Designing a minibinder against a YadA-like adhesin head domain

The target is a trimeric autotransporter adhesin YadA-like head domain-containing protein from Rodentibacter genomosp. 2.

Target sequence: MTKSEQGVQVGSRSNVNASARGILVGNRGNVTNSGYASAIGSYGVNVTNSGYSSSVGTNTITNQSYGAINIGPHGKVDNSQLATNVGPWSEINRSEQAIAVGRNAKALDSVASTVVGTYAKANVSNNLLQWDVMLR

Starting binder sequence: MSERERIRLARREFRRAERAISAYSEAAEDEEIEEILRDVEEAENAEIRLRRRSGLPDERYYLRVKAFRSFIEILRRALRRRRRARASS

Folding the sequences together gives this model.
């Protein structure tokens, strides 16, 4: 059944609610209060209060992050509008306009930071630029 | 914040993200690049194929697709350079 908000919903046990033109593909996914959002993954893609966001990958979580990009399985973007999070297990939290690229790359409490590299991390570091740090 | 301002900021942030993807592509291992390339390819494919059904596209849709295409090309180009370098050694 096609949703009345001109969106797309494909998958079982999935919900698109209060999200005009939202897209959800995958099982057990959720897109709520997130107009124009896209949520794509085989399982568990969860987008809440994040209009105009894009979330791609199984078990991604995007919350309170208007306009965010969250790509990679298990990626998490929370309270971070306009953030860009790319990589499996990457995370951006309370870091609006932050960028994290790499598996397990993390920007935490780091507004406008740029974190690049596998396991690269910024914590309580606003406007930090961190490139190519391999923390092994 | 106005809608026009939000679109302008989104475009600026996508340009920053392009630079971050490029830096990543220069430093990461081939397998790591391939891993996120597959994820971004899935994102672009889904946006193009599924958004057609949601009615008239808007500027934010085109910004996302353009950004994903740019990320993909950066990652693919990096992998091609690495393959050529190995073939020449």
């Amino acid at each position: 059944m096609t949703k009345s908000e001109q969106g797309v919903q494909v998958g079982s046990r999935s919900n698109v609610n209060a999200s005009a033109r939202g897209i959800l593909v995958g099982n057990r996914g959720n897109v709520t209060n997130s107009g124009y959002a896209s949520a794509i993954g085989s399982y568990g893609v969860n987008v809440t209060n994040s209009g105009y966001s894009s979330s791609v990958g199984t078990n991604t979580i995007t919350n309170q992050s208007y306009g965010a990009i969250n790509i990679g399985p298990h990626g998490k973007v929370d309270n971070s509008q306009l953030a860009t999070n790319v990589g499996p297990w990457s995370e951006i939290n309370r870091s609006e306009q932050a960028i994290a690229v790499g598996r397990n790359a993390k920007a935490l409490d780091s507004v406008a930071s740029t974190v690049v590299g596998t396991y690269a991390k910024a914590n309580v570091s606003n406007n930090l630029l961190q490139w190519d740090v391999m923390l092994r | 914040m106005s809608e026009r301002e939000r679109i302008r900021l989104a475009r600026r942030e996508f340009r920053r993200a392009e630079r971050a993807i490029s830096a990543y592509s220069e430093a990461a291992e081939d397998e790591e690049i391939e891993e996120i390339l597959r994820d971004v390819e899935e994102a672009e494919n889904a946006e193009i194929r599924l958004r057609r059904r949601s009615g008239l596209p808007d500027e934010r849709y085109y910004l996302r697709v353009k950004a994903f295409r740019s990320f993909i090309e950066i990652l693919r180009r990096a992998l091609r350079r690495r393959r050529r370098a190995r073939a020449s050694s």

All structures and binding outcomes here are computed predictions, and none comes from an experiment.

What happens when the binder takes A23W and E35A? In helix 1, A23 touches target W131, while E35 in helix 2 lies against target P88 and forms a salt bridge with target R103. The mutant ranks lower than the starting design. W23 adds contact with target V116, but A35 holds nothing, and binder E32 leaves target T118 for R103. The lost acid may outweigh the added ring.

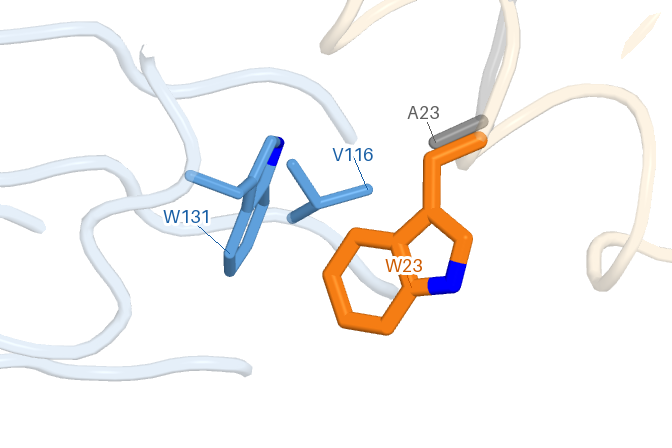
Binder A23W beside target V116 and W131, with the old side chain gray, the new one orange and target residues blue. Only one of the repeated predictions is pictured each time, with dashes for its possible hydrogen bonds; only those that persist from model to model count as bonds in the text.

How do E3R and L56Q fare? Binder E3 only grazes target Y52, and the backbone of loop residue L56 hydrogen-bonds to target R21. The pair is predicted to be neutral and is not kept. R3 finds no steady partner, Q56 brushes target Q6 and R21, and binder R60 loses its hydrogen bond to target Y52, suggesting that these bonds matter little.

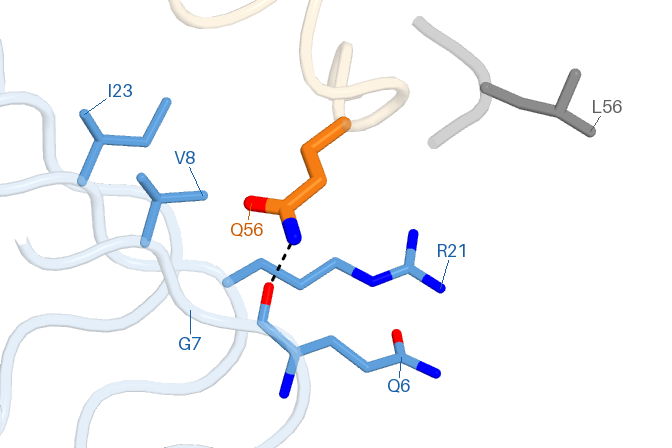
L56Q near target Q6, R21 and I23, with the old binder laid onto the new pose.

What about A17T with L50N? A17 in helix 1 rests on target T84, and L50 in helix 2 covers target I23 and V25. The modelled interface deteriorates. T17 gains a hydrogen bond to T84, while N50 retains only I23. A polar amide may suit this hydrophobic patch poorly, though the threonine could also be responsible.

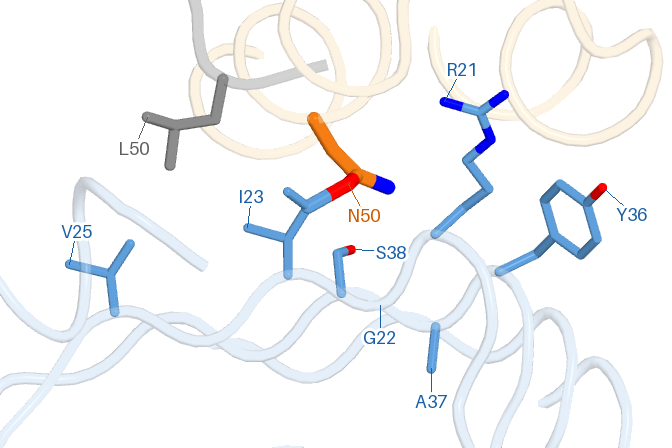
L50N among target R21, I23, V25 and S38.

What do R19M and R60Y do? R19 skims target W131, and R60 in helix 3 both leans on and hydrogen-bonds to target Y52. The mutant scores level with the starting design, which stays. M19 has no steady contact, and Y60 still lies against Y52, so nonpolar contact there may be enough.

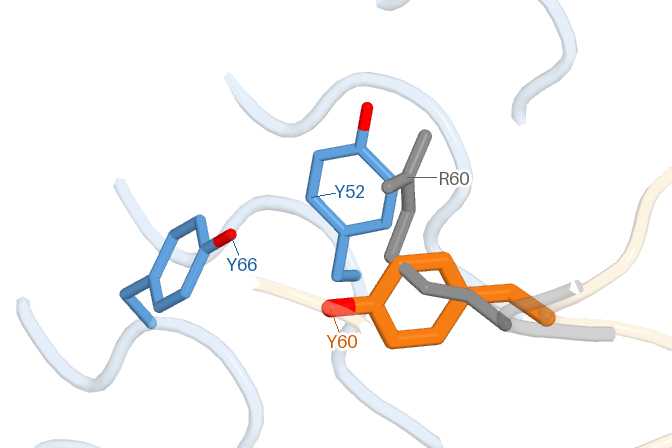
R60Y with target Y52 and Y66.

What follows from E13M and S54E? E13 in helix 1 touches target Q97, and loop residue S54 has faint contact with target Q6. Together they are predicted to stabilize the complex, and this mutant becomes the parent sequence. M13 reaches target L82 and I99 as well as Q97, and E54 meets target V8. Flexible, nonpolar methionine plausibly suits those aliphatic neighbours better than a charge, although neither substitution is tested alone.

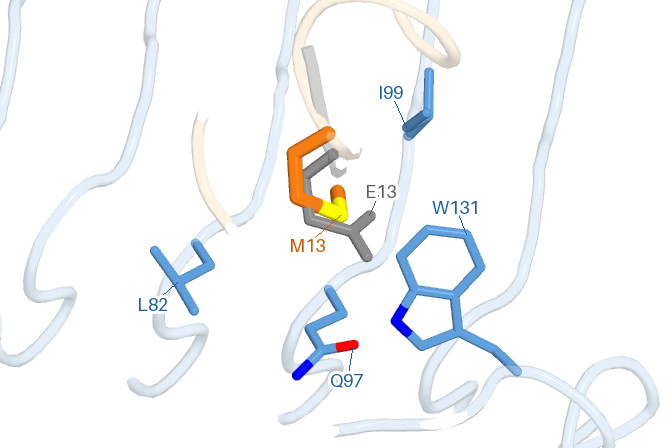
E13M with target L82, Q97, I99 and W131.

How does the parent sequence respond to E5D and E47Y? E5 has no steady target contact, and E47 in helix 2 hydrogen-bonds to target S38. The mutant scores far below it. No reliable binding pose emerges, so new contacts cannot be read. The likelier cause is the bulky tyrosine replacing an acid suited to the target's serine hydroxyls.

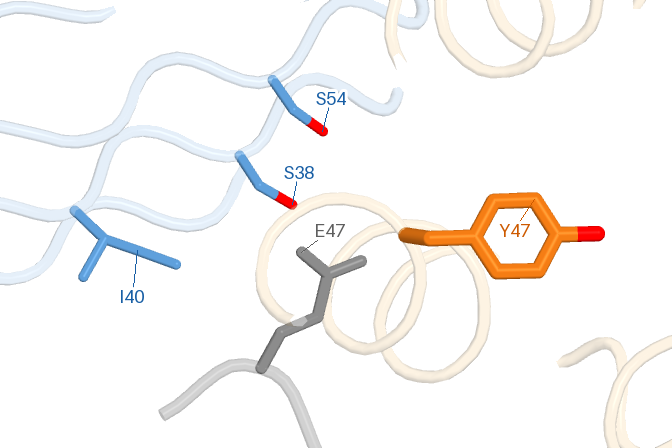
E47Y near target S38, I40 and S54, with the mutant laid onto the earlier design's pose.

What comes of M13F and R64Y? M13 sits against target L82, Q97 and I99. R64 in helix 3 touches target I69 and hydrogen-bonds to target S38 and the backbone of Y36 and Y52. The pair is predicted to be strongly deleterious. The model cannot place the binder with confidence. Rigid rings may not fit where flexible chains did, and tyrosine cannot reproduce arginine's spread of hydrogen bonds.

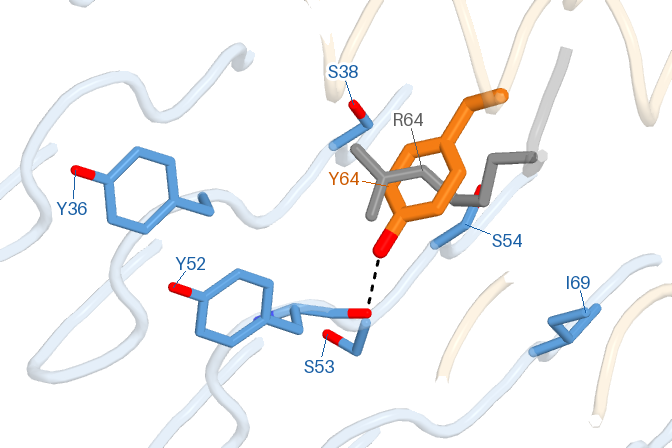
R64Y with target Y36, S38, Y52, S54 and I69.

And D39L with R60M? D39 in helix 2 touches target G72, while R60 rests on target Y52 and now hydrogen-bonds to target Y66. The modelled interface improves greatly, making this the new parent sequence. L39 spreads across target G72, P73 and P88, and M60 stays against Y52. Glycine and proline offer a largely nonpolar surface that probably favors leucine over aspartate, though M60 may share the credit.

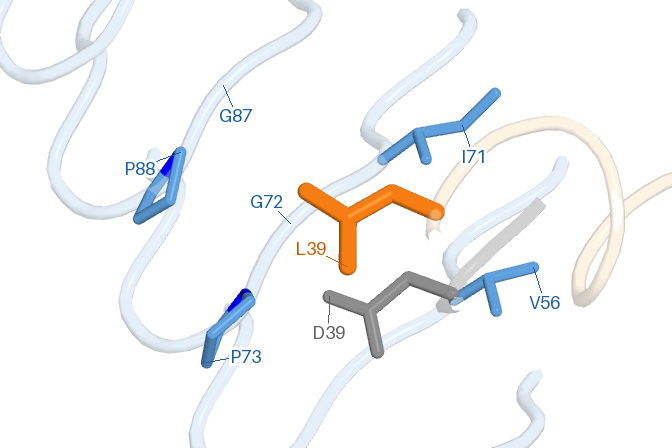
D39L with target I71, G72, P73, G87 and P88.

What is the effect of E32D and V40T in helix 2? E32 hydrogen-bonds to target T118, and V40 lightly touches target I71 and V86. This mutant ranks far lower. D32 pairs with target R103, binder E35 loses its salt bridge to that arginine, and T40 only grazes I71. The exchange of partners may be costly, as may a hydroxyl beside hydrophobic strands.

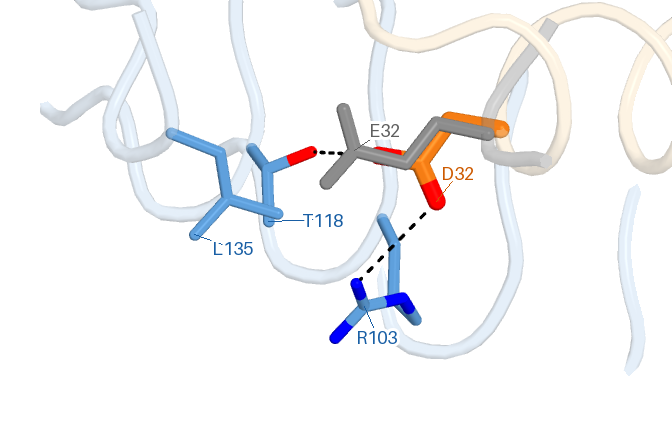
E32D with target R103, T118 and L135.

Where do E3Y and L50A leave the design? E3 has no steady partner, and L50 contacts target I23, V25 and I40. The mutant scores above the parent sequence and replaces it. Y3 settles against target Y52, A50 keeps only I23, and binder I36 and L39 pick up target G102 and G87. The aromatic contact may help, or the small alanine may let helix 2 sit more snugly.

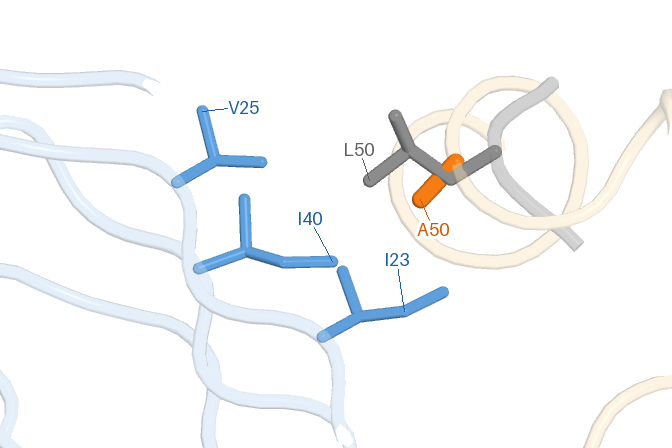
L50A with target I23, V25 and I40.

What happens with A27E and P57R? A27 in helix 1 makes no steady contact, and loop residue P57 just brushes target R21. The substitutions are predicted to destabilize the complex severely. No dependable pose is found, and the sparse original contacts do not explain why. Removing proline might loosen the loop, or the new arginine might repel R21.

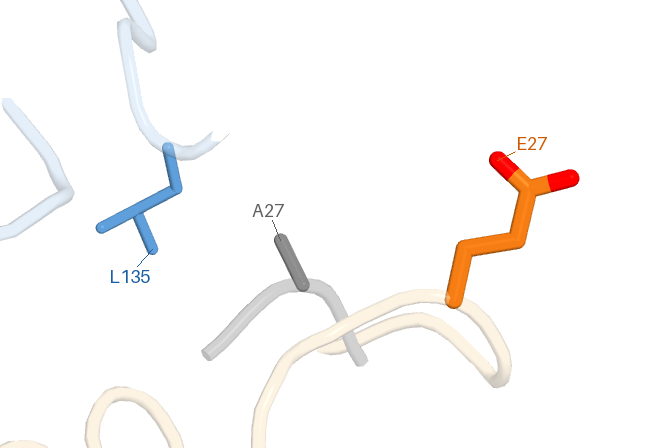
A27E near target L135, with the mutant laid onto the earlier design's pose.

How does E32D fare alongside M60F? E32 bonds to target T118, and M60 lies on target Y52. The modelled interface is essentially unchanged, so the parent sequence stays. Here D32 keeps the T118 hydrogen bond, and F60 touches target Y66 as well as Y52. Aspartate therefore seems tolerable at 32, and a ring at 60 brings no evident gain.

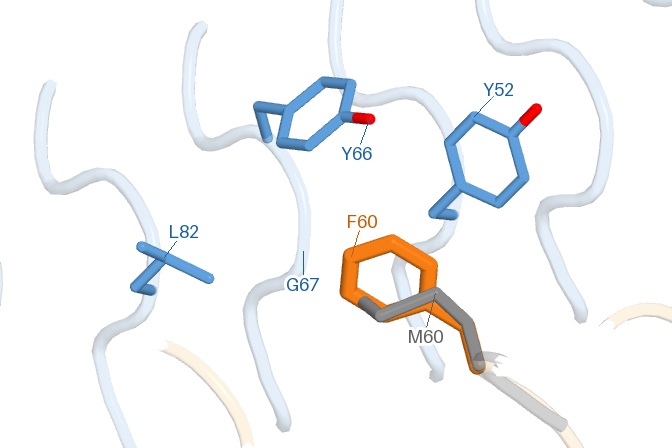
M60F with target Y52, Y66, G67 and L82.

What if E32D is paired with A43L? Besides the bond from E32 to target T118, this alters A43 in helix 2, which nestles against target V56 and I71. The combination is predicted to be deleterious. D32 turns to target R103, L43 trades I71 for target S54, and binder Y3, Y24 and E35 each give up contact. Since D32 is tolerated beside F60, leucine's bulk shifting the helix is the likelier cause.

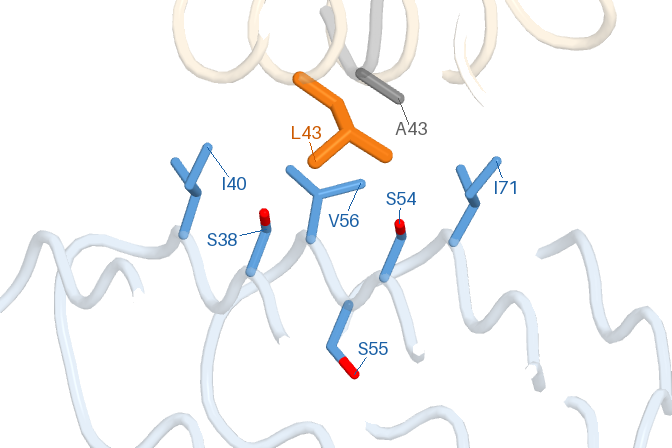
A43L with target S38, I40, S54, V56 and I71.

What do the loop substitutions E29Q and E54D bring? In the parent sequence, E29 forms a salt bridge with target R136, and E54 with target R21. The mutant ranks about the same and is set aside. D54 preserves its bridge while Q29 lets go of the target, so the R136 pairing appears dispensable.

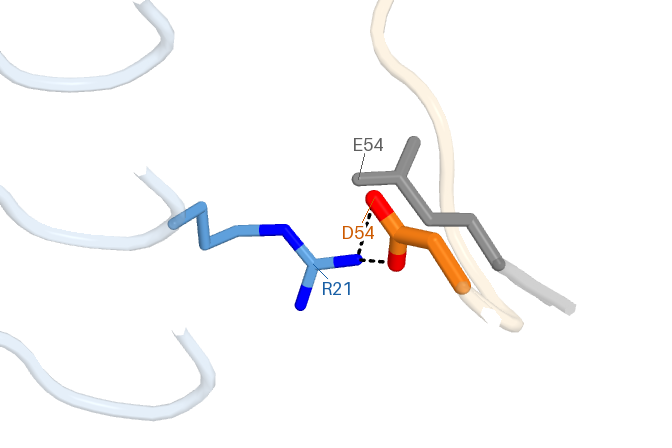
E54D with target R21.

How do E35A and R64Q compare with the parent sequence? E35 engages target P88 and R103, while R64 touches target S54 and I69 and bonds to the backbone of target Y52. They score below it. Q64 keeps all but S54, whereas A35 loses its partners and binder E32 again abandons target T118 for R103. Both mutants carrying E35A rank lower, which suggests the glutamate matters without isolating it.

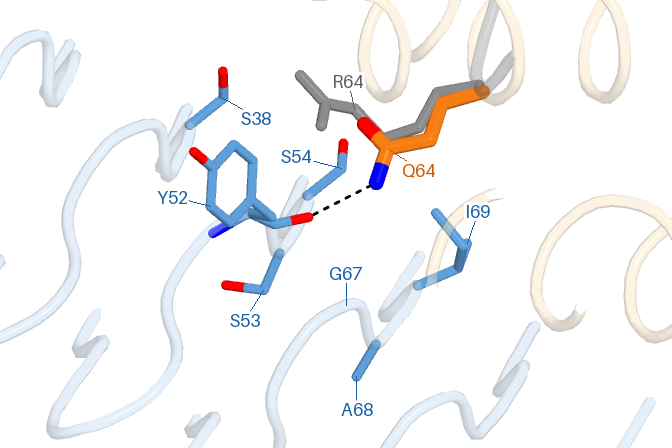
R64Q with target S38, Y52, S54 and I69.

What about A23I and Y24F in helix 1? A23 skims target V116, and Y24 lies across target V101, G102, V116 and G117. The prediction is neutral, and neither is carried forward. I23 reaches target W131, while F24 keeps the valines but loses the glycines. The ring probably matters more than its hydroxyl, unless I23 offsets a loss.

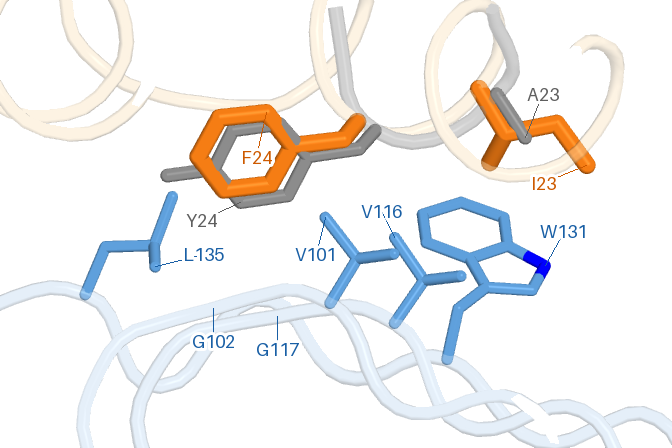
Y24F and A23I with target V101, G102, V116, G117 and W131.

What results from E29D and L39M? E29 pairs with target R136, and L39 covers target G72, P73, G87 and P88. The modelled interface deteriorates. D29 has no steady contact, and M39 loses G87. Because losing R136 costs little in the E29Q mutant, suspicion falls on methionine, which may fit this surface less well than branched leucine.

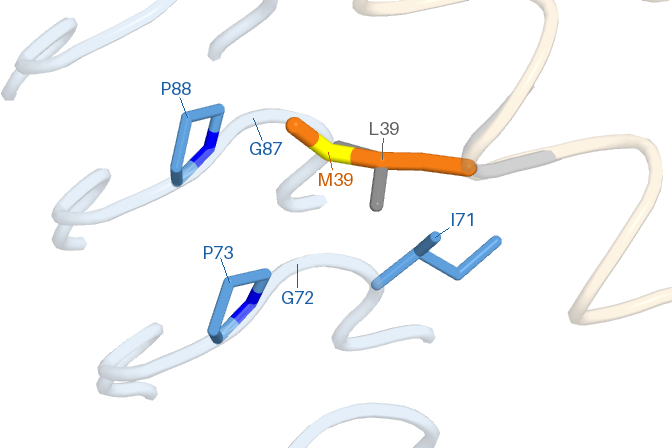
L39M with target I71, G72, P73, G87 and P88.

And if L39M comes with Y24Q? L39 sits on the target's glycine and proline patch, and Y24 on target V101, G102, V116 and G117. The mutant ranks far lower. M39 retains leucine's partners this time. Q24 still touches the valines and hydrogen-bonds to the G117 backbone, but binder I36, E42 and D58 lose contacts. The steeper fall suggests that an amide cannot replace the aromatic ring.

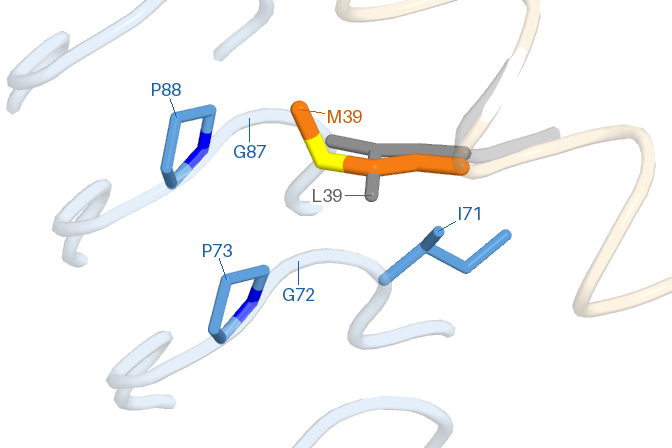
L39M in this mutant, with target I71, G72, P73, G87 and P88.

What do I33V and E42L change in helix 2? I33 has no steady partner, and E42 touches target V56. They are predicted to be neutral and are not kept. Neither new residue holds a steady contact, so the touch on V56 from this position seems to contribute little.

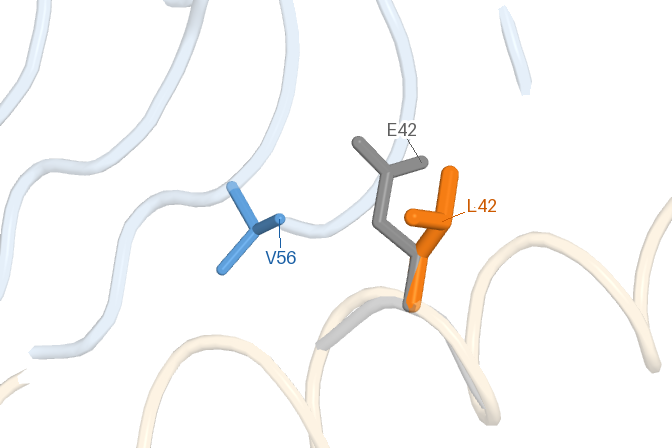
E42L with target V56.

Which design is best overall? It carries E3Y, E13M, D39L, L50A, S54E and R60M, ranks far higher than the start, and has a confidently predicted interface.

Final binder sequence: MSYRERIRLARRMFRRAERAISAYSEAAEDEEIEEILRLVEEAENAEIRARRREGLPDEMYYLRVKAFRSFIEILRRALRRRRRARASS

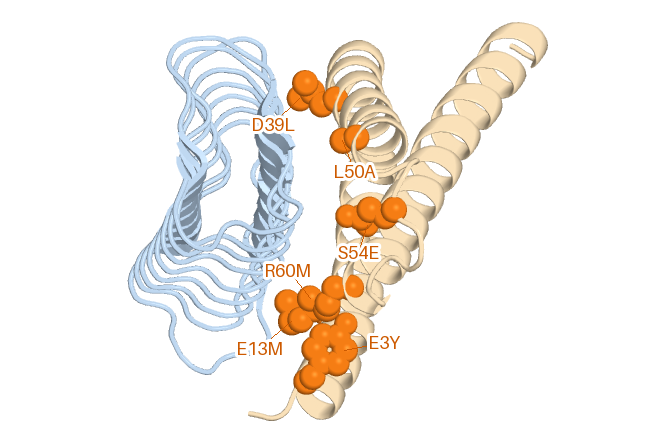
The final complex, with the target pale blue, the binder pale orange and side chains that differ from the start as orange spheres.

What does this target want from a binder? The predictions favor nonpolar cover for its strands and adjoining loops: methionine at binder position 13 against target L82 and I99, an aromatic ring at 24 over target V101 and V116, and leucine at 39 on target G72, P73, G87 and P88. Alanine suits 43 and suffices at 50, while Y3 and M60 flank target Y52. Binder F14, I21, I36 and F68 add hydrophobic contacts but are never varied.

Among polar residues, the predictions favor keeping binder E35 for target R103, E47 for target S38 and S54, and R64 near the backbone of target Y52. Binder R16 and R51 also bond to the target's backbone, though their value is untested. Best avoided are rings at binder positions 13, 47 and 64, bulk at 43, methionine at 39, polar replacements at 24, 40 and 50, and A27E with P57R. Every substitution is tried in a pair, so each single-position preference remains an inference.